Side-chain swaps in a nanobody against adenosylmethionine decarboxylase

The target was adenosylmethionine decarboxylase from Bacteroidota: MNYTPGLHVLAEISTDATHLLADYAPLRQFYAERIGAYGLQAVGEVFHPFEGGGFTGVICLTESHLAVHTWPEFGLLTFDVYLSNFRRVNDGKARHLLEDTLSFFKATRYTSHEVRR

The starting nanobody, numbered sequentially rather than by an antibody scheme: EVQLLESGGGLVQAGDSLRLSCAASGRTSDIRATGWFRQAPGKEREFVAAIYRLSGYTYYADSVKGRFTISRDNAKNTVYLQMNSLKPEDTAIYYCAASEGPDYDDYPEEEWYDYWGQGTQVTVSS

This is the structural model for those sequences.
Amino acid sequence: MNYTPGLHVLAEISTDATHLLADYAPLRQFYAERIGAYGLQAVGEVFHPFEGGGFTGVICLTESHLAVHTWPEFGLLTFDVYLSNFRRVNDGKARHLLEDTLSFFKATRYTSHEVRR
Amino acid sequence: EVQLLESGGGLVQAGDSLRLSCAASGRTSDIRATGWFRQAPGKEREFVAAIYRLSGYTYYADSVKGRFTISRDNAKNTVYLQMNSLKPEDTAIYYCAASEGPDYDDYPEEEWYDYWGQGTQVTVSS
Repeated sequence: MNYTPGLHVLAEISTDATHLLADYAPLRQFYAERIGAYGLQAVGEVFHPFEGGGFTGVICLTESHLAVHTWPEFGLLTFDVYLSNFRRVNDGKARHLLEDTLSFFKATRYTSHEVRR
Repeated sequence: EVQLLESGGGLVQAGDSLRLSCAASGRTSDIRATGWFRQAPGKEREFVAAIYRLSGYTYYADSVKGRFTISRDNAKNTVYLQMNSLKPEDTAIYYCAASEGPDYDDYPEEEWYDYWGQGTQVTVSS
């Protein structure tokens, strides 16, 4: 059996809905539901708010990770999800998590990149 | 509710190109993905291509990969299928379909799609 690279999806997302960039609680709940719906499993998470606004969130998955970092002062967040393909193909879930994130934050513009690793 | 209207079908010769359009109206912000399916006479309807509305990710059936390109213009609520290097076996009624659902890995399956257009005929003569 050869190692099959996973898919790492990275994005820089702009939004006018800056209130969504300030409070991590709605996003944490949203990702818990999405992760469950995709049959993924979270084994730990850290969400850290910053004085003055913004937060960092990282979710550790049995099949790698998902992370968001917000910048309300720029109307901007960075997103990345890396899902392994070791036991099953998860590429579609990684891509759909980007689609879900764009919808949650009401994205006005974004750029994205995919990396195999 | 969402309504879909296909256009751009017609009669062409092998090797020609056509561009199909799928205009969406109604509650278009609920659409997660738009797909094209086709049905040749006497055959089952088959998946051609799909595009996700926000991310723009695209997927293609093997039979059309490299020849067909799906794209979208969200400002016009329109999805396009550019069909190049057409072959007689591409002859079919082409249907546009849209989905609101979260079941992302089922995009080639008809059951995934909530709304359907009436179809547009594409005929490719040799």

Every structure and every change in binding described here was computed, not measured.

Variant 1. Y57->I replaced a CDR2 tyrosine that lay against the target's R95, L98 and E114 and hydrogen-bonded to E114. For this variant, predicted binding was far worse than for the starting sequence, which remained the parent. No reliable binding pose emerged. Isoleucine is shorter and has no hydroxyl, so losing the link to E114 may have mattered in this setting.

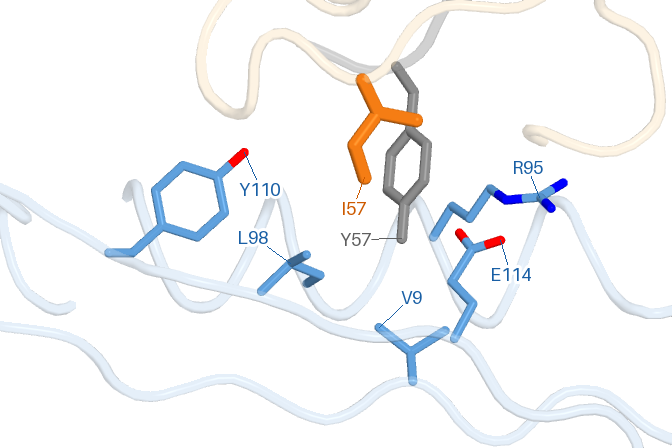
Y57->I near target R95, L98 and E114, with the old side chain gray, the new one orange and target residues blue. These views use one predicted model apiece and draw its polar contacts as dashes; a bond that most other predictions lack is treated as absent in the text.

Variant 2. L54->Y/P102->I changed a CDR2 leucine that touched target E99, L102 and S103, and a CDR3 proline that grazed target R34, Y38 and H96. This binder was predicted to hold the target more loosely than the parent sequence. Its placement was uncertain, and the cost could not be assigned to either the larger ring or the loss of proline's rigidity.

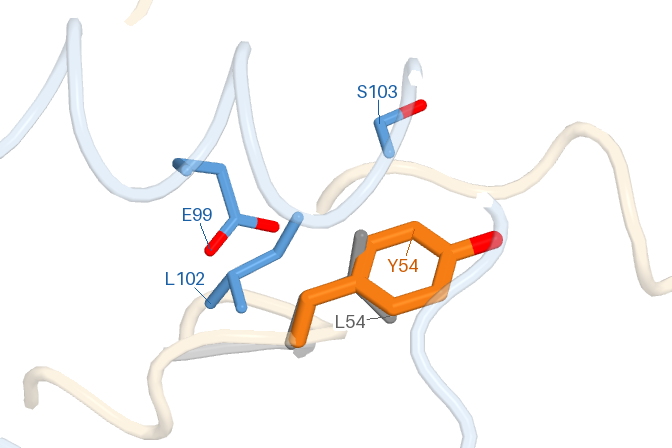
L54->Y beside target E99, L102 and S103.

Variant 3. Y52->F/Y57->W altered two CDR2 tyrosines, the first resting on target H96 and E99, the second bonded to target E114. The variant's computed affinity decreased sharply. There was no dependable structure to inspect, but both swaps removed a hydroxyl, and tryptophan added bulk that may have fitted poorly.

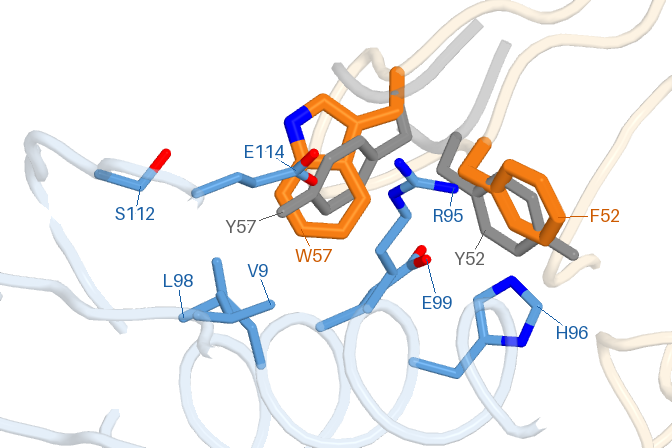
Y52->F/Y57->W among target R95, H96, L98, E99 and E114.

Variant 4. L54->I/S55->D changed neighbors that both contacted target E99 and made backbone hydrogen bonds with it. Binder S55 also had a further hydrogen bond to E99 and a backbone bond with target Y110. The swaps made predicted binding much worse, and left the pose unresolved. Aspartate may have been repelled by E99, though isoleucine's branching near the backbone could also have strained the loop.

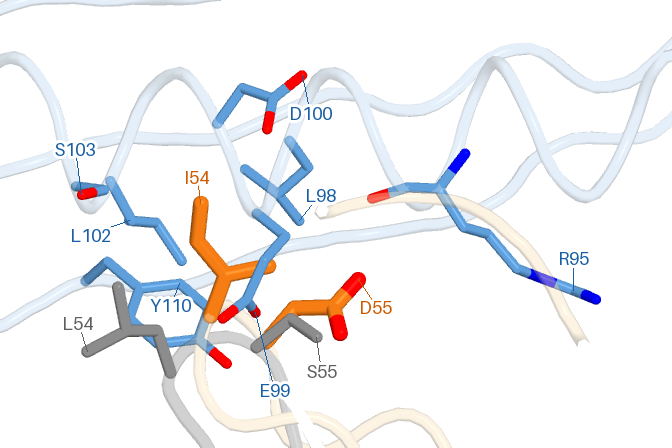
L54->I/S55->D laid onto the parent's pose, near target E99, L102 and Y110.

Variant 5. L54->Y/S55->M changed the same pair, the leucine lying on target E99, L102 and S103 and the serine bonded to target E99 and Y110. After these swaps, predicted affinity was far higher, and the variant became the parent sequence. Binder Y54 kept leucine's contacts and added packing and a backbone hydrogen bond with target Y110. Binder M55 retained the backbone bond with E99 and reached target L98, L102 and Y110. Together, the larger side chains probably covered this hydrophobic patch more fully. Elsewhere, binder R32 met target S103, binder R53 gained a backbone bond with target E99, and binder Y57 left target L98 and E114 to hydrogen-bond with the backbone of target R95.

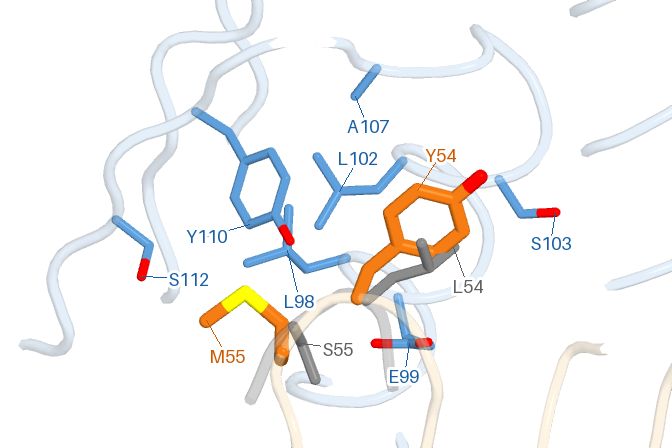
L54->Y/S55->M with target L98, E99, L102, S103 and Y110.

Variant 6. M55->A/G56->E replaced the methionine on target L98, L102 and Y110, and a glycine with no lasting target contact. For this variant, the modelled interface bound far worse than the new parent's. Binder A55 held only target E99, while binder E56 took over the contacts with target Y110 that binder Y54 lost. Binder Y57 returned to target L98 and E114. Losing methionine's hydrophobic packing was a likely cause, although the added charge and loss of a flexible glycine could have contributed.

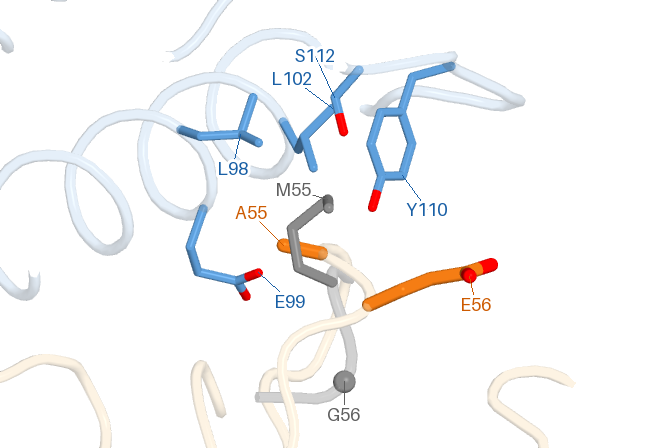
M55->A/G56->E near target L98, E99, L102 and Y110.

Variant 7. D103->S/Y104->N changed two CDR3 residues. The aspartate had formed a salt bridge with target R34 and touched Y38, while the tyrosine had nestled against target Y38, G92, K93 and H96. This binder was expected to attach much more loosely, and it could not be placed with confidence. Giving up the charge pair, the broad aromatic surface or both could have been responsible.

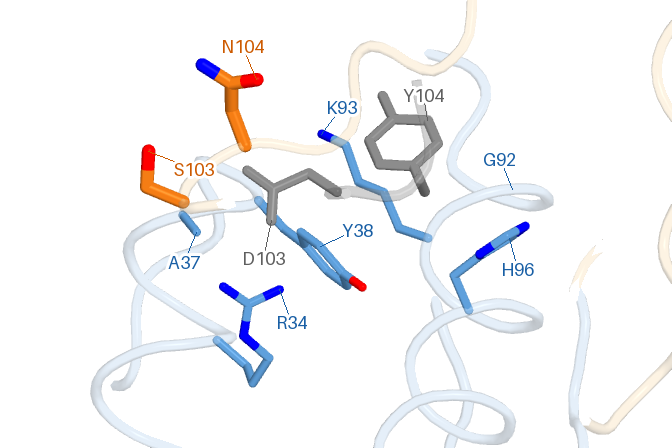
D103->S/Y104->N overlaid on the parent's pose, with target R34, Y38, K93 and H96.

Variant 8. Y52->N/Y104->F altered two tyrosines that shared target H96, the first also touching target E99 and the second target Y38, G92 and K93. The variant's predicted affinity fell steeply. No trustworthy pose was available to show whether the missing ring at binder position 52 or the missing hydroxyl at 104 mattered more.

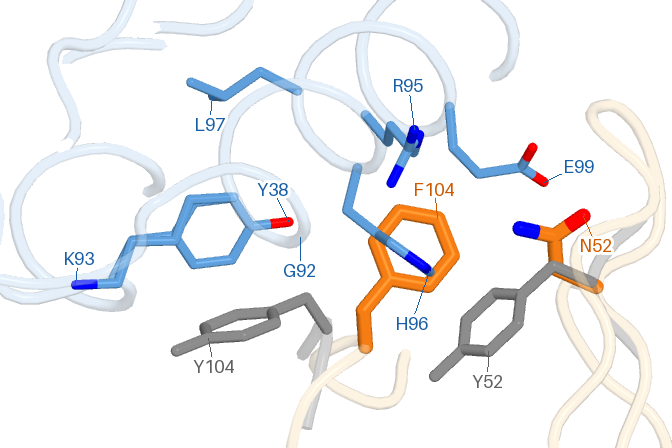
Y52->N/Y104->F superposed on the parent's pose, near target Y38, G92, K93, H96 and E99.

Variant 9. Y54->L/W112->Y restored leucine where tyrosine had covered target E99, L102, S103 and Y110, and changed a CDR3 tryptophan with no consistent target contact. The pair made modelled binding far worse, with no clear pose. Leucine may have covered too little of the patch, but the tryptophan could also have supported the nanobody's own loop structure.

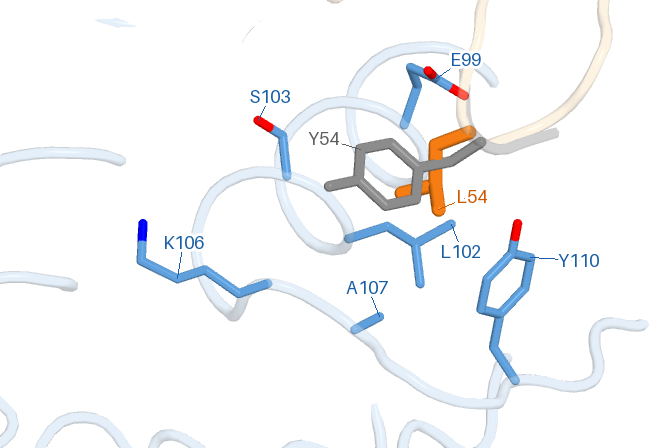
Y54->L laid onto the parent's pose, beside target E99, L102, S103 and Y110.

Variant 10. Y54->L/T58->S removed the same ring from target E99, L102, S103 and Y110, and trimmed a CDR2 threonine that did not regularly meet the target. After these swaps, computed affinity was far lower, and the new contacts were uncertain. A second loss with a different, conservative partner swap suggested that binder Y54 mattered, without isolating its effect.

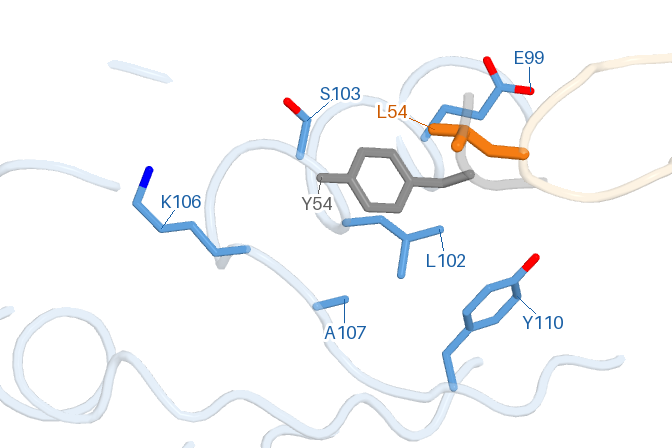
Y54->L with target E99, L102, S103, A107 and Y110.

Variant 11. D103->W replaced only the aspartate that paired with target R34 and leaned on target Y38. For this variant, the interface was predicted to bind far worse. Although no convincing pose was found, the single swap showed that this position was sensitive in its own right. A bulky, neutral ring was probably a poor substitute for a small acid facing arginine.

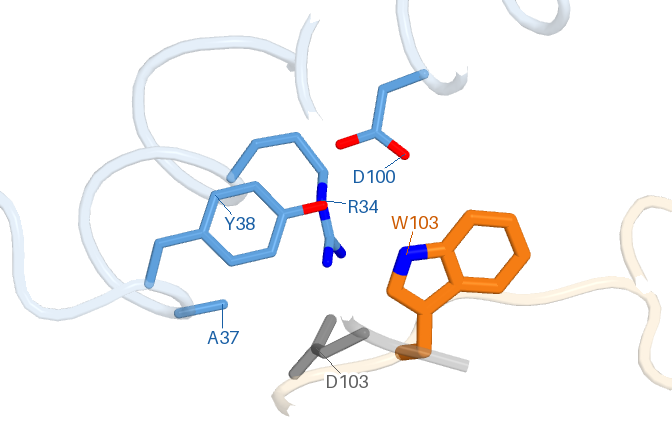
D103->W near target R34, A37 and Y38.

Variant 12. R32->K/R53->Y changed a CDR1 arginine that formed a salt bridge with target D100 and touched S103, and a CDR2 arginine with a backbone bond to target E99. This binder was predicted to grip the target much more loosely, and its position remained unsettled. Lysine kept the charge but may have lacked arginine's reach, while tyrosine removed a positive charge near an acidic stretch of the target.

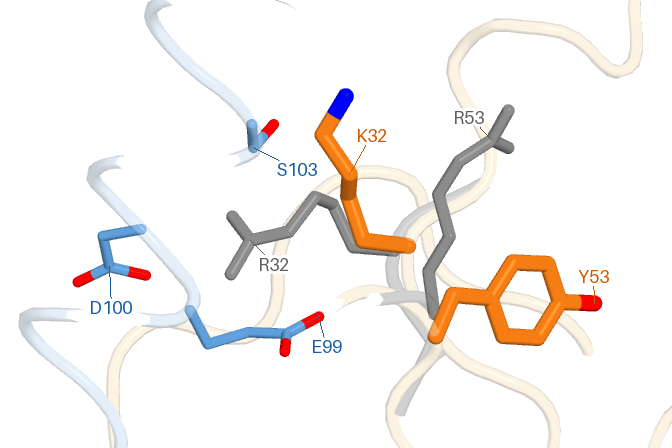
R32->K/R53->Y overlaid on the parent's pose, with target E99, D100 and S103.

Variant 13. Y54->L/Y104->F changed the CDR2 tyrosine on target E99, L102, S103 and Y110 and the CDR3 tyrosine on target Y38, G92, K93 and H96. The variant's expected affinity dropped greatly, and no reliable contacts could be read. Since the other Y54->L variants had also fared badly, this revealed little about phenylalanine at binder position 104.

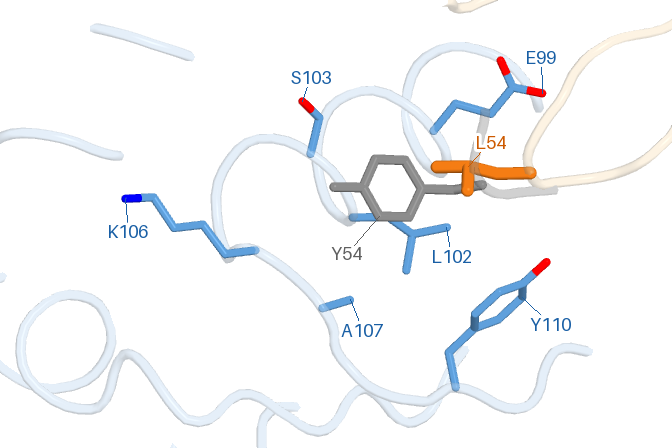
Y54->L alongside target E99, L102, S103 and Y110.

Variant 14. Y54->L/Y57->S again took the ring off the patch around target L102, and also replaced the tyrosine that touched target R95 and H96 and bonded to the R95 backbone. The swaps made predicted binding far poorer. The pose was indeterminate, but shrinking two contacting side chains plausibly left too little surface against the target helix.

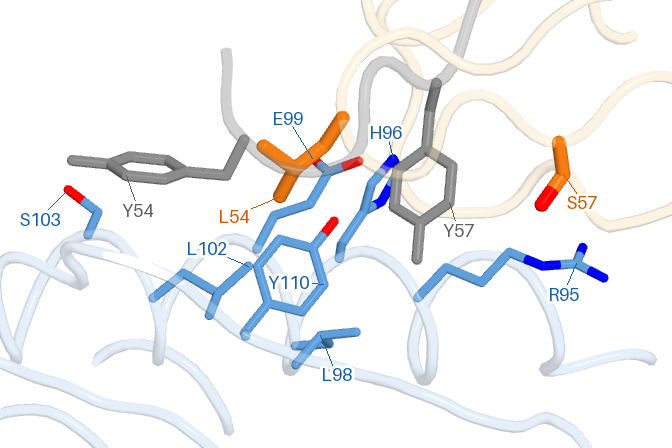
Y54->L/Y57->S among target R95, H96, E99, L102 and Y110.

Variant 15. Y59->M replaced a CDR2 tyrosine that hydrogen-bonded to target H96. After this swap, predicted affinity was much lower, and the complex could not be modelled reliably. Methionine offered neither a hydroxyl nor a flat ring, and either might have been needed beside the histidine.

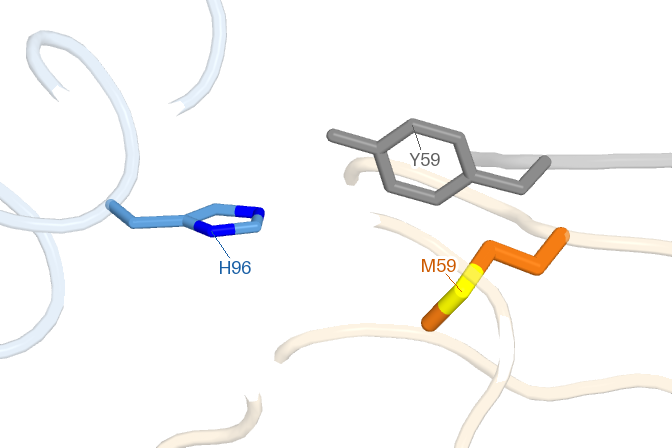
Y59->M next to target H96.

Variant 16. Y57->I, now made in the parent carrying Y54 and M55, replaced the tyrosine that rested on target R95 and H96 and bonded to the R95 backbone. For this variant, the interface was predicted to bind better, and the swap was kept. Binder I57 touched both residues without the hydrogen bond. Binder Y54 gained packing against target A107, and binder M55 against target R95 and E99, while both stopped packing against target Y110. The same swap had been very costly in variant 1, where the tyrosine bonded to target E114. Here that bond was already gone, so a compact side chain probably sacrificed less and may have let its neighbors settle against the helix.

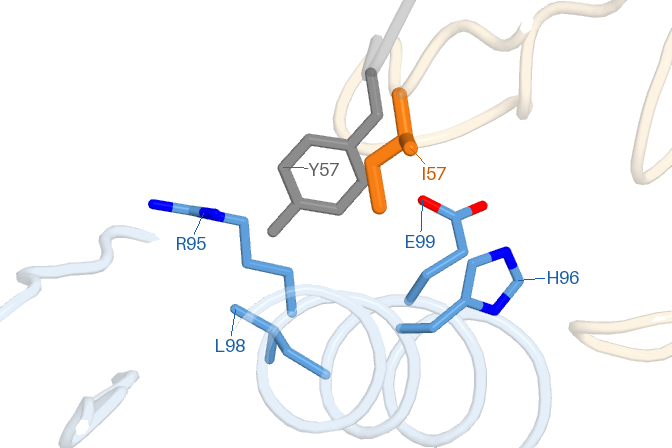
Y57->I with target R95, H96, L98 and E99.

The best design overall was variant 16, which carried L54->Y/S55->M/Y57->I. It was predicted to bind far better than the starting nanobody, with moderate confidence in the modelled interface.

Its sequence: EVQLLESGGGLVQAGDSLRLSCAASGRTSDIRATGWFRQAPGKEREFVAAIYRYMGITYYADSVKGRFTISRDNAKNTVYLQMNSLKPEDTAIYYCAASEGPDYDDYPEEEWYDYWGQGTQVTVSS

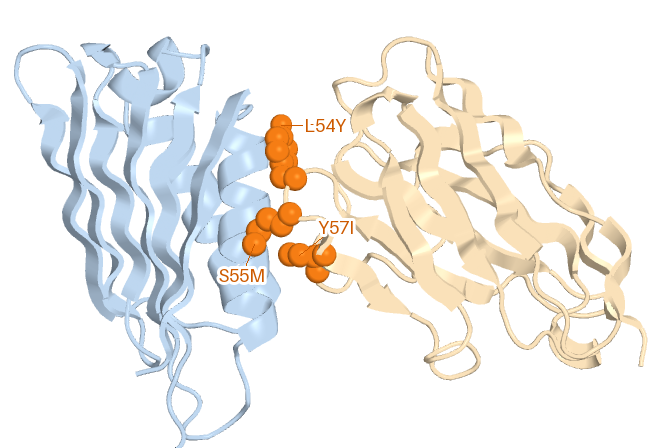
The whole final complex, with the target pale blue, the binder pale orange and the side chains that differ from the start as orange spheres.

The predictions favored a binder whose CDR2 lay along the target helix from R95 to S103, with binder positions 53 to 55 making backbone hydrogen bonds with target E99. They preferred an aromatic residue at 54 together with a long hydrophobic one at 55, covering target L98 and L102. Compact, hydrophobic isoleucine at 57 was favored only once that pair was present. Around this center, binder tyrosines 52, 59 and 104 gathered on target H96, and two salt bridges joined binder R32 to target D100 and binder D103 to target R34.

The clearest things to avoid, from single swaps, were tryptophan in place of the acid at binder position 103, methionine in place of the tyrosine at 59, and isoleucine at 57 while tyrosine there still reached target E114. Paired swaps argued more tentatively against shrinking binder 54 or 55, placing an acid at 55 or 56, and disturbing the tyrosines at 52 and 104 or the arginines at 32 and 53.